# Side-chain swaps in a nanobody against a YqcC-like protein

Target, a YqcC-like domain-containing protein from Vibrionaceae (possibly one domain of it): MATNTQLVDLLQQLEAQLRHHELWQHTMPSEQALQSTEPFAIDTLHPHEWLQWIFIARMHALVENNQPLPRGFSIEPYFAEAWKQEPHYAELLVTIRTIDELCK

Starting nanobody: QVQLVESGGGLVQPGGSLRLSCVASGFTEFPFSVYTMGWFRQAPGKEREGLSLIESGSGGRTSYSDSVKGRFTISRDNAKNTVYLQMNSLKPEDTAVYYCVALDLDLEPVKFYWGQGTQVTVSS

Backbone model:
């Protein structure tokens, strides 16, 4: 209950940050890109694309349908490495880390 | 087993409209309302392309390809396990087989469930 409310707030914050940095897309990825079998779809999707089209969409679906949320994941390290040369994305990393901590 | 059955295709004149429906069944892990639903199409001699998605969360957020944005509208009725595609201002280049798709956005990997397709033909 409290975790679900906090998660929805963080997902909305993450979307707002992605939009602010012009990373939020309005055209869906290709079928092939979405069918990647690699972690984070690293071979076919940019980090922000995986975040928008897979992670945010999935977490919203689970929360809003009262389904169990995944626990014990840690995704922030992937984004920290991918964005190590992008200091202006620091706020995104903070939000992502907060999500990891909430779902620990 | 997940099954998706499209209907509503047919022959229509340019500028006309059609409404496609897709009825879903056989979901065992999650209810229909958890799945992202979508429409894809494949024109003769072309690769299949995504047209629209409708998410479960975020108030049912929708997205469209540039080729159909403003002309096509996706919607869903979770009580009826049904997704719709309202197609307006149809053009000859919209001629294709239209597929309903359900996406299980499992983090490893995303799983696609496909319908059999319904033919839409736009000709003068």
């Amino acid at each position: 209950m409290a975790t679900n409310t906090q998660l929805v707030d963080l997902l909305q914050q993450l979307e707002a940050q992605l939009r602010h940095h012009e990373l939020w897309q309005h055209t869906m990825p290709s079928e092939q890109a979405l069918q990647s079998t690699e972690p984070f779809a690293i071979d076919t999707l940019h980090p922000h694309e995986w975040l928008q089209w897979i992670f945010i969409a999935r977490m919203h679906a689970l929360v809003e349908n009262n389904q169990p949320l995944p626990r014990g994941f840690s995704i922030e390290p992937y984004f920290a490495e991918a964005w190590k040369q992008e200091p202006h994305y620091a706020e995104l990393l903070v939000t992502i880390r907060t999500i990891d901590e909430l779902c620990k | 087993q997940v099954q998706l059955v499209e209907s509503g295709g047919g022959l229509v004149q340019p500028g006309g409209s059609l409404r496609l429906s897709c009825v879903a069944s056989g979901f065992t892990e999650f209810p229909f309302s958890v799945y992202t639903m979508g429409w894809f199409r494949q024109a003769p001699g072309k690769e299949r392309e995504g047209l629209s998605l409708i998410e479960s969360g975020s108030g049912g957020r929708t997205s469209y390809s540039d080729s159909v944005k403003g002309r096509f509208t996706i919607s869903r009725d979770n009580a009826k396990n049904t997704v719709y595609l309202q197609m307006n201002s149809l053009k000859p280049e919209d001629t294709a087989v239209y597929y309903c798709v359900a996406l299980d956005l499992d983090l490893e990997p995303v799983k696609f469930y496909w319908g059999q397709g319904t033919q839409v033909t736009v000709s003068s």

The site was largely helical. The nanobody's binding loops, CDR1, CDR2 and CDR3, gathered around the target stretch from Trp53 to Gln67, which offered nonpolar surface beside the charged Arg58. CDR3 also reached target Leu34, Gln35 and Thr37, while the nanobody framework met target Met28 and Glu31.

Numbering runs sequentially along each chain, without an antibody scheme, and residues belong to the nanobody unless marked as the target's. All structures and outcomes came from comparing computed models of the interface, and none was measured. Each round began from the current lead, the best design up to that point.

## Round 1: serine 56 to tyrosine, phenylalanine 112 to serine

These swaps in CDR2 and CDR3 were predicted to be strongly deleterious. Ser56 had rested on target Ala61 and hydrogen-bonded to target Asn65, while Phe112 had covered target Leu34 and Gln35. The variant could not be placed reliably, so crowding at 56 and lost packing at 112 remained only possible causes.

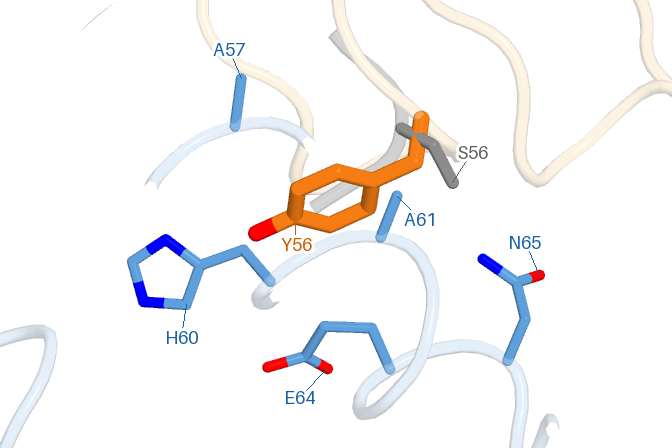
Serine 56 to tyrosine near target Ala61 and Asn65, with the old side chain gray, the new one orange and target residues blue. The close-ups each come from a single predicted structure, whose polar contacts are dashed; a bond that most other predictions lack is treated as absent in the text.

## Round 2: valine 34 to tyrosine

Tyrosine at this CDR1 position was predicted to improve binding, and the variant became the current lead. Val34 had touched the polar target residues Asn65 and Gln67, whereas Tyr34 lay against target Ala61 and Leu62. Covering that nonpolar patch with a ring may have outweighed the losses elsewhere: the salt bridge from Asp104 to target Arg58, and the packing of Phe30 on target Leu62 and Val110 on target Ile54.

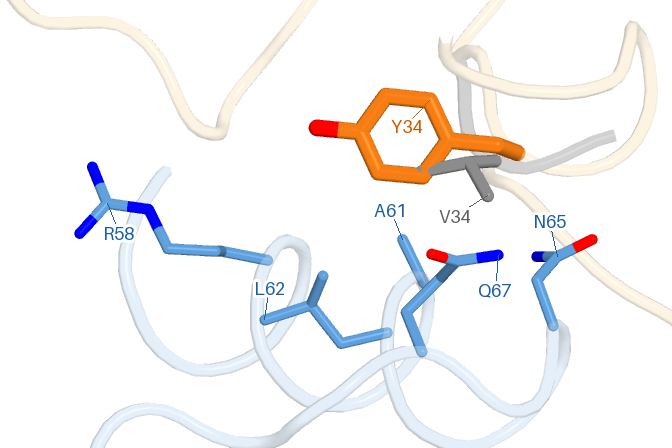
Valine 34 to tyrosine, with target Ala61, Leu62, Asn65 and Gln67.

## Round 3: glycine 57 to arginine

With arginine in this CDR2 position, computed binding went down, and the swap was dropped. Gly57 had only grazed target Glu64. Arg57 formed a salt bridge with target Glu15, hydrogen-bonded to target His60 and leaned on target His60 and Glu64, but Ser56 lost its hydrogen bond to target Asn65. The added contacts did not explain the decline; perhaps the loop needed glycine's backbone freedom to position its neighbour.

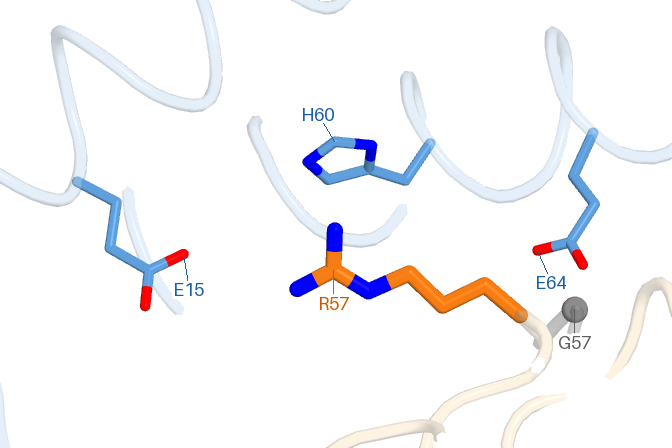
Glycine 57 to arginine, with target Glu15, His60 and Glu64.

## Round 4: proline 109 to tyrosine, phenylalanine 112 to glutamine

This CDR3 pair was predicted to be beneficial, and both swaps joined Tyr34 in the current lead. Pro109 had contacted target Gln35 and Thr37, and Tyr109 kept only the latter. Gln112 traded phenylalanine's packing against target Glu31, Leu34 and Gln35 for a hydrogen bond to the backbone of target Leu34.

Elsewhere, Tyr34 gained a hydrogen bond to target Arg58, Asp104 recovered its salt bridge to that arginine, and Leu107 met target Trp50. The loop may have settled more favorably, though neither swap could be credited alone.

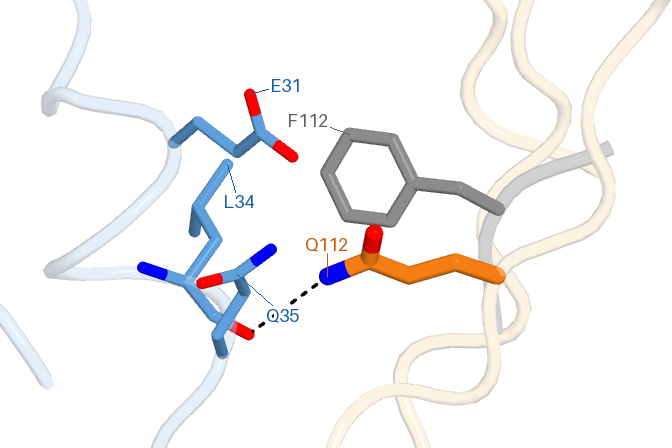
Phenylalanine 112 to glutamine, with target Glu31, Leu34 and Gln35.

## Round 5: serine 33 to lysine, tyrosine 34 to aspartate

With these two charges in CDR1, predicted affinity was far lower. Ser33 had hydrogen-bonded to target Asn65, and Tyr34 had engaged target Arg58, Ala61 and Leu62. No dependable model emerged. Aspartate could in principle pair with the arginine, but a short, charged side chain was probably a poor cover for the nonpolar patch.

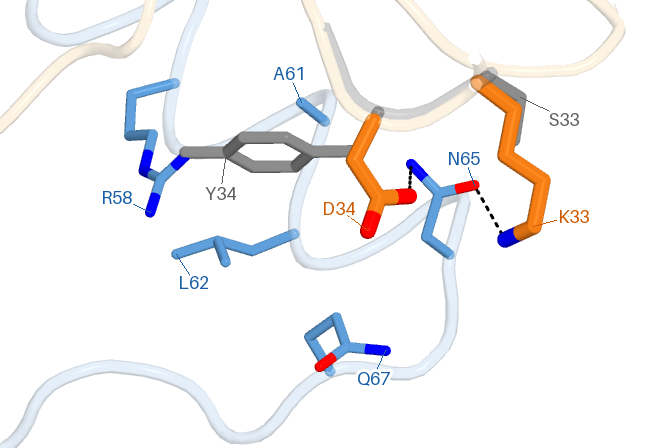
Tyrosine 34 to aspartate and serine 33 to lysine, with target Arg58, Ala61, Leu62 and Asn65.

## Round 6: leucine 105 to tyrosine, valine 110 to isoleucine

Enlarging these two CDR3 residues was predicted to impair binding severely. Leu105 had nestled against target Ala57 and Arg58, while Val110 had only brushed target Leu34 and Ile54. The new contacts were uncertain, but tyrosine may have fitted badly in the space leucine occupied.

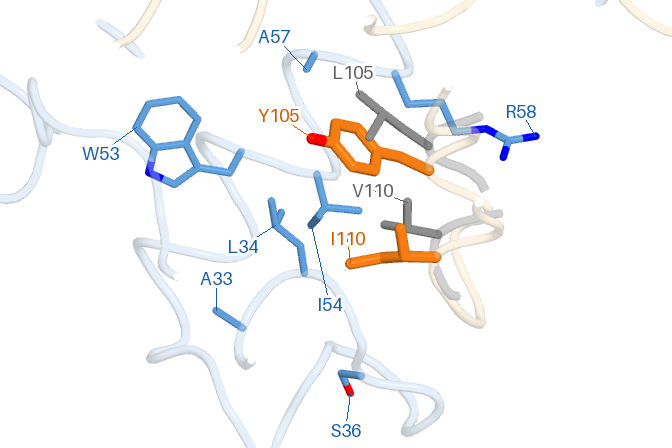
Leucine 105 to tyrosine and valine 110 to isoleucine, with target Leu34, Ile54, Ala57 and Arg58.

## Round 7: leucine 105 to proline

Proline at 105, on its own, sharply reduced predicted binding. Leucine's contacts with target Ala57 and Arg58 gave way to a complex with no trustworthy arrangement. Proline has less reach, restricts the backbone and lacks an amide hydrogen, so either lost packing or a distorted CDR3 could have been responsible.

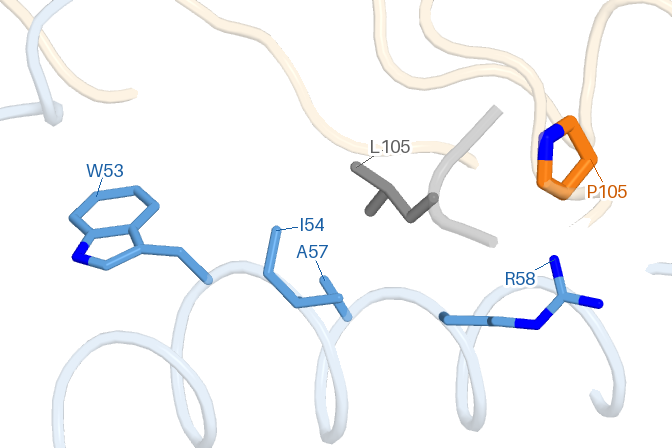
Leucine 105 to proline, overlaid on the earlier design's pose, with target Ala57 and Arg58.

## Round 8: arginine 61 to tyrosine, glutamine 112 to tyrosine

The two tyrosines were predicted to be highly deleterious. Arg61 in CDR2 had paired with target Glu15 and lain against target Trp24, despite the nearby positive charge of target Arg19. Gln112 had bonded to the target backbone. Tyrosine could not preserve the salt bridge, but without a credible model the cause stayed open.

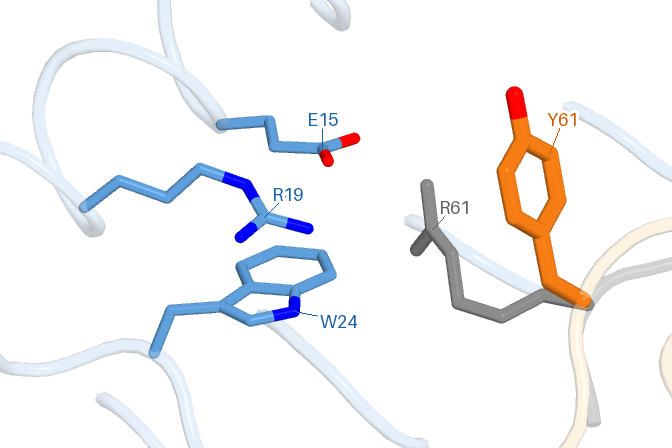
Arginine 61 to tyrosine, overlaid on the earlier design's pose, with target Glu15, Arg19 and Trp24.

## Round 9: tyrosine 34 to tryptophan, arginine 61 to phenylalanine

Computed binding went down steeply with these aromatic swaps, and the nanobody's placement became uncertain. Tryptophan lacked the hydroxyl that Tyr34 could offer target Arg58, and phenylalanine had no charge for target Glu15. Any relief of repulsion from target Arg19 was apparently too little to compensate.

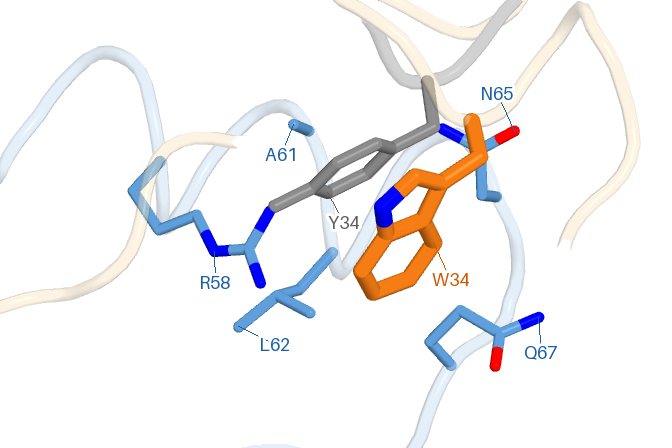
Tyrosine 34 to tryptophan, with target Arg58, Ala61 and Leu62.

## Round 10: glutamate 108 to arginine, glutamine 112 to glutamate

These CDR3 charge changes left predicted affinity much lower. Glu108 had only skimmed target Thr37 and Glu38, while Gln112 had bonded to the backbone of target Leu34. No reliable structure resulted. Unlike glutamine, charged glutamate cannot donate a side-chain hydrogen bond, and it may also have been repelled by target Glu31.

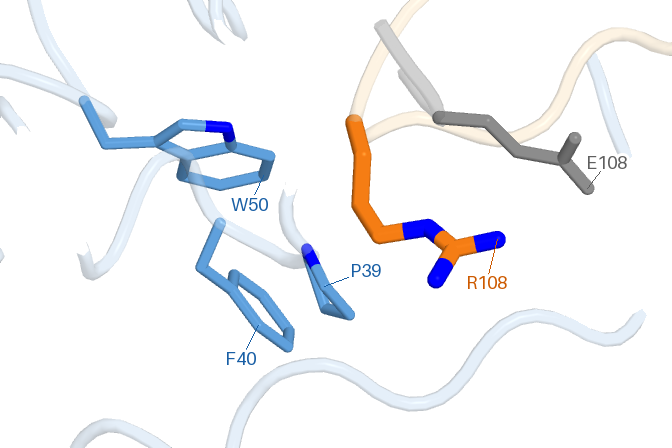
Glutamate 108 to arginine, with target Pro39, Phe40 and Trp50.

## Round 11: glutamate 55 to leucine, glutamate 108 to lysine

Replacing both glutamates was predicted to impair binding greatly. Glu55 in CDR2 had made only marginal contact with target Trp53 and Ala57, as had Glu108 with target Thr37 and Glu38. Such light contacts did not explain the loss, and the variant gave no clear binding mode to inspect.

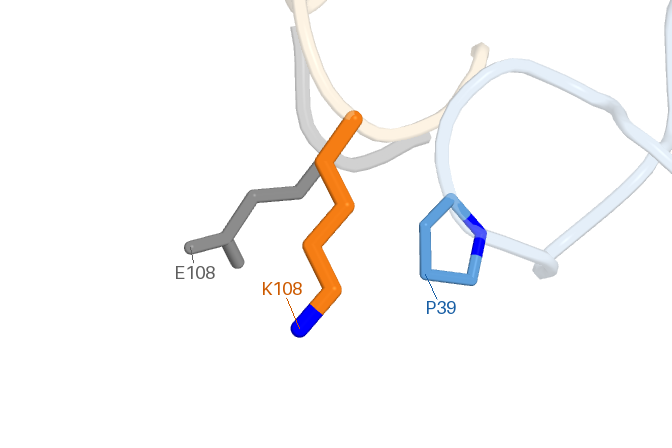
Glutamate 108 to lysine, with target Pro39.

## Round 12: glycine 57 to lysine, leucine 105 to glutamate

Predicted binding was greatly reduced by this pair, which yielded no convincing complex. Lysine added bulk where glycine had sat beside target Glu64, and glutamate put a charge where leucine had covered target Ala57 and Arg58. Each had an opposite charge nearby, but the cost of burying a carboxylate or constraining CDR2 may have dominated.

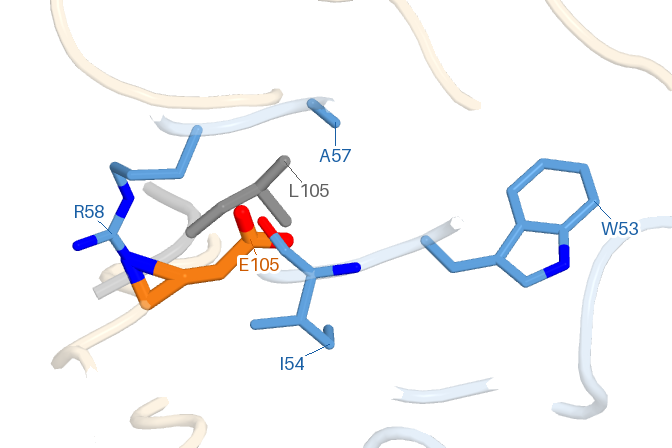
Leucine 105 to glutamate, with target Trp53, Ile54, Ala57 and Arg58.

## Round 13: glutamine 112 to tyrosine

Tyrosine at 112 alone was predicted to be strongly deleterious. Its ring lay against target Glu31 and Gln35, but the hydrogen bond to the backbone of target Leu34 vanished, and framework Phe40 lost contact with target Met28. The starting design had accommodated phenylalanine here, so the extra hydroxyl, or a rigid ring in the altered loop, may have displaced the framework. This swap could also have accounted for round 8 without any harm from changing Arg61.

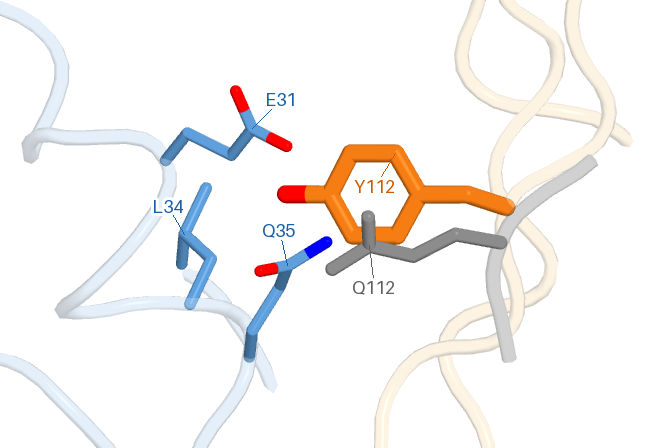
Glutamine 112 to tyrosine, with target Glu31, Leu34 and Gln35.

## Round 14: glutamate 55 to threonine, leucine 105 to proline

With threonine and proline together, computed binding fell far below that of the current lead, and the geometry was unresolved. Removing Leu105 from target Ala57 and Arg58 with proline had already been damaging in round 7. Threonine, at a position on the fringe of target Trp53 and Ala57, brought no rescue.

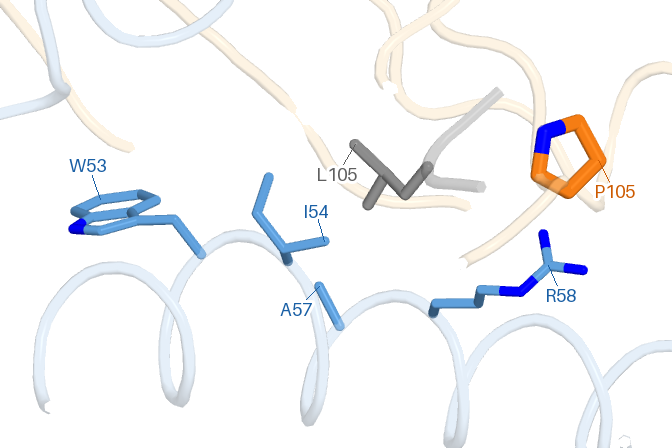
Leucine 105 to proline, superposed on the earlier design's pose, with target Trp53, Ile54, Ala57 and Arg58.

## Round 15: tyrosine 34 to valine, glutamine 112 to methionine

Predicted affinity was higher with these swaps, and both entered the current lead alongside Tyr109. Val34 gave up tyrosine's contacts with target Arg58, Ala61 and Leu62 and returned to target Asn65 and Gln67. Phe30 now covered target Arg58 and Leu62, perhaps standing in for the missing ring, and Pro31 met target Gln67.

Met112 exchanged glutamine's backbone hydrogen bond for packing against target Glu31 and Gln35. Tyr112 had touched the same residues, suggesting that a flexible chain fitted there more easily. Valine had trailed tyrosine in round 2, but this paired change could not separate the two contributions.

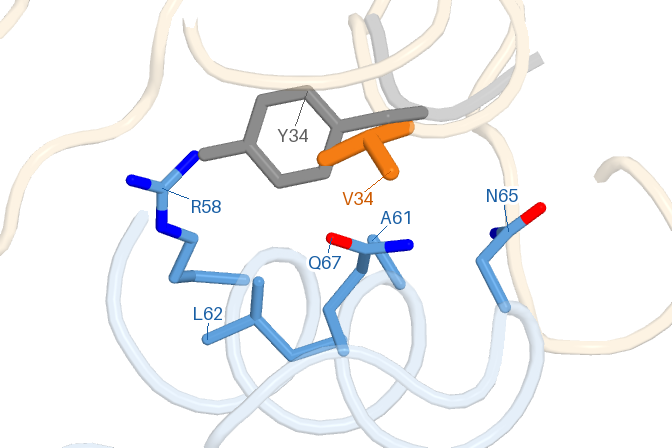
Tyrosine 34 to valine, with target Arg58, Leu62, Asn65 and Gln67.

## Round 16: phenylalanine 30 to leucine, leucine 105 to proline

These CDR1 and CDR3 swaps were predicted to impair binding heavily. Phe30 had spanned target Arg58, Leu62 and Gln67, and Leu105 had rested on target Ala57 and Arg58. The variant had no well-defined position on the target. Given proline's earlier effect alone, the round revealed little about leucine at 30.

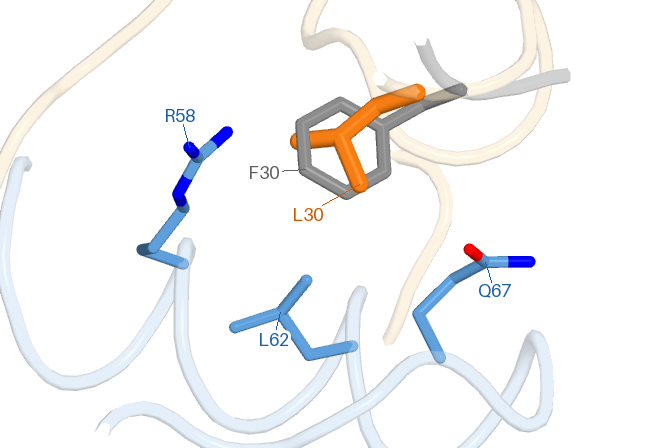
Phenylalanine 30 to leucine, with target Arg58, Leu62 and Gln67.

## Round 17: serine 33 to glutamine, serine 58 to lysine

Replacing these serines was predicted to be neutral, and the current lead stayed. Gln33 lost serine's hydrogen bonding to target Asn65. Lys58 in CDR2 kept the backbone hydrogen bond to target Glu64 and added packing against target His60. Meanwhile, Leu107 reached target Pro70 and Ser56 left target Ala61, so gains and losses may have cancelled.

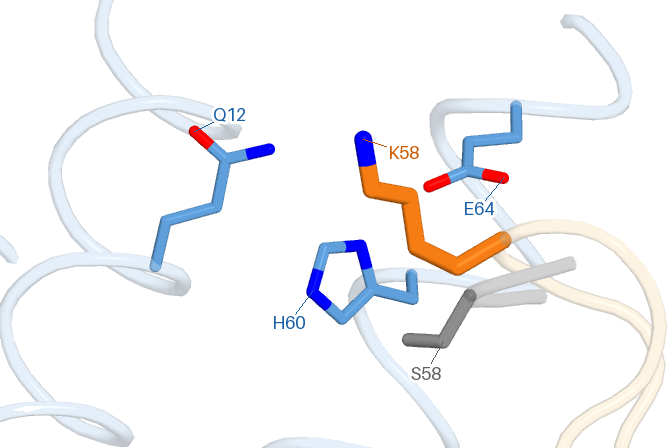
Serine 58 to lysine, with target Gln12, His60 and Glu64.

## Round 18: leucine 53 to threonine, leucine 107 to tyrosine

Predicted binding was much reduced when these leucines were replaced. Leu53 in CDR2 had lain against target Met28 and Trp53, and Leu107 in CDR3 against target Phe55 and Arg58. The new contacts could not be established. Threonine may have been too small and polar for its patch, or tyrosine too bulky for the other.

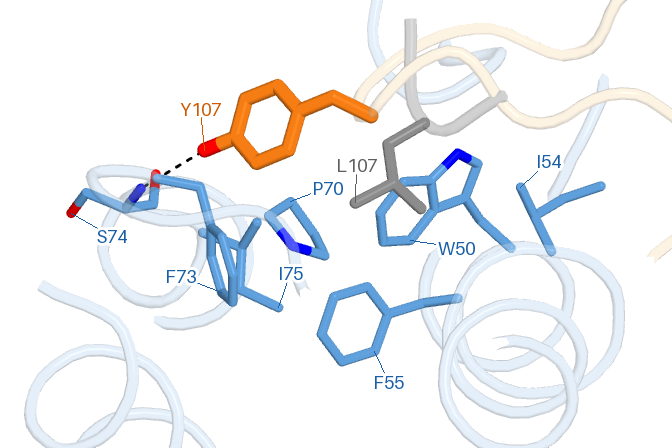
Leucine 107 to tyrosine, with target Trp50, Ile54, Phe55 and Pro70.

## The resulting design

The best design overall came from round 15: QVQLVESGGGLVQPGGSLRLSCVASGFTEFPFSVYTMGWFRQAPGKEREGLSLIESGSGGRTSYSDSVKGRFTISRDNAKNTVYLQMNSLKPEDTAVYYCVALDLDLEYVKMYWGQGTQVTVSS

Its predicted binding was greatly improved over the start. With position 34 back to valine, it differed only by proline 109 to tyrosine and phenylalanine 112 to methionine. Tyr109 made no notable target contact in the final, confidently modelled interface, and its own contribution was never isolated.

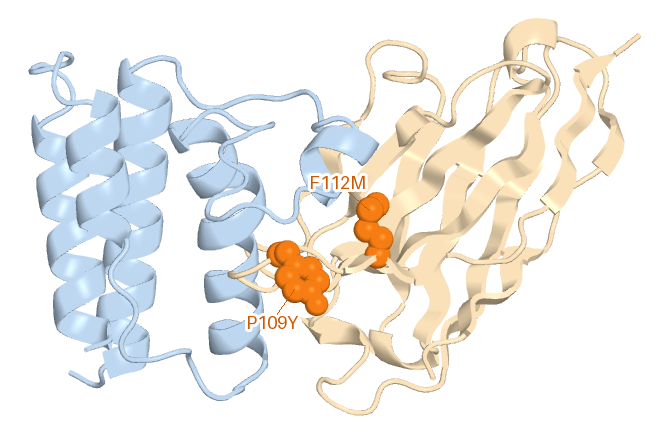
The final complex, with the target pale blue, the nanobody pale orange and the side chains that differ from the start as orange spheres.

## What this target wants from a binder

The predictions favored nonpolar cover for the target helix around Arg58. Phe30, Leu105 and Leu107 surrounded that arginine while Asp104 paired with its charge, and Leu53 and Val110 covered target Trp53 and Ile54. Around this core, Ser56 hydrogen-bonded to target Asn65, Arg61 paired with target Glu15, and framework Phe40, Arg48 and Trp114 engaged target Glu31.

At 112, the favored designs carried a flexible, uncharged side chain, methionine or glutamine, together with Tyr109. Position 34 accepted valine or tyrosine, and positions 33 and 58 jointly tolerated longer polar residues.

The clearest things to avoid, each predicted to be deleterious alone, were proline at 105, tyrosine at 112 and arginine at 57. Paired swaps argued more tentatively for keeping the leucines at 53, 105 and 107, the arginine at 61 and the glutamates at 55 and 108.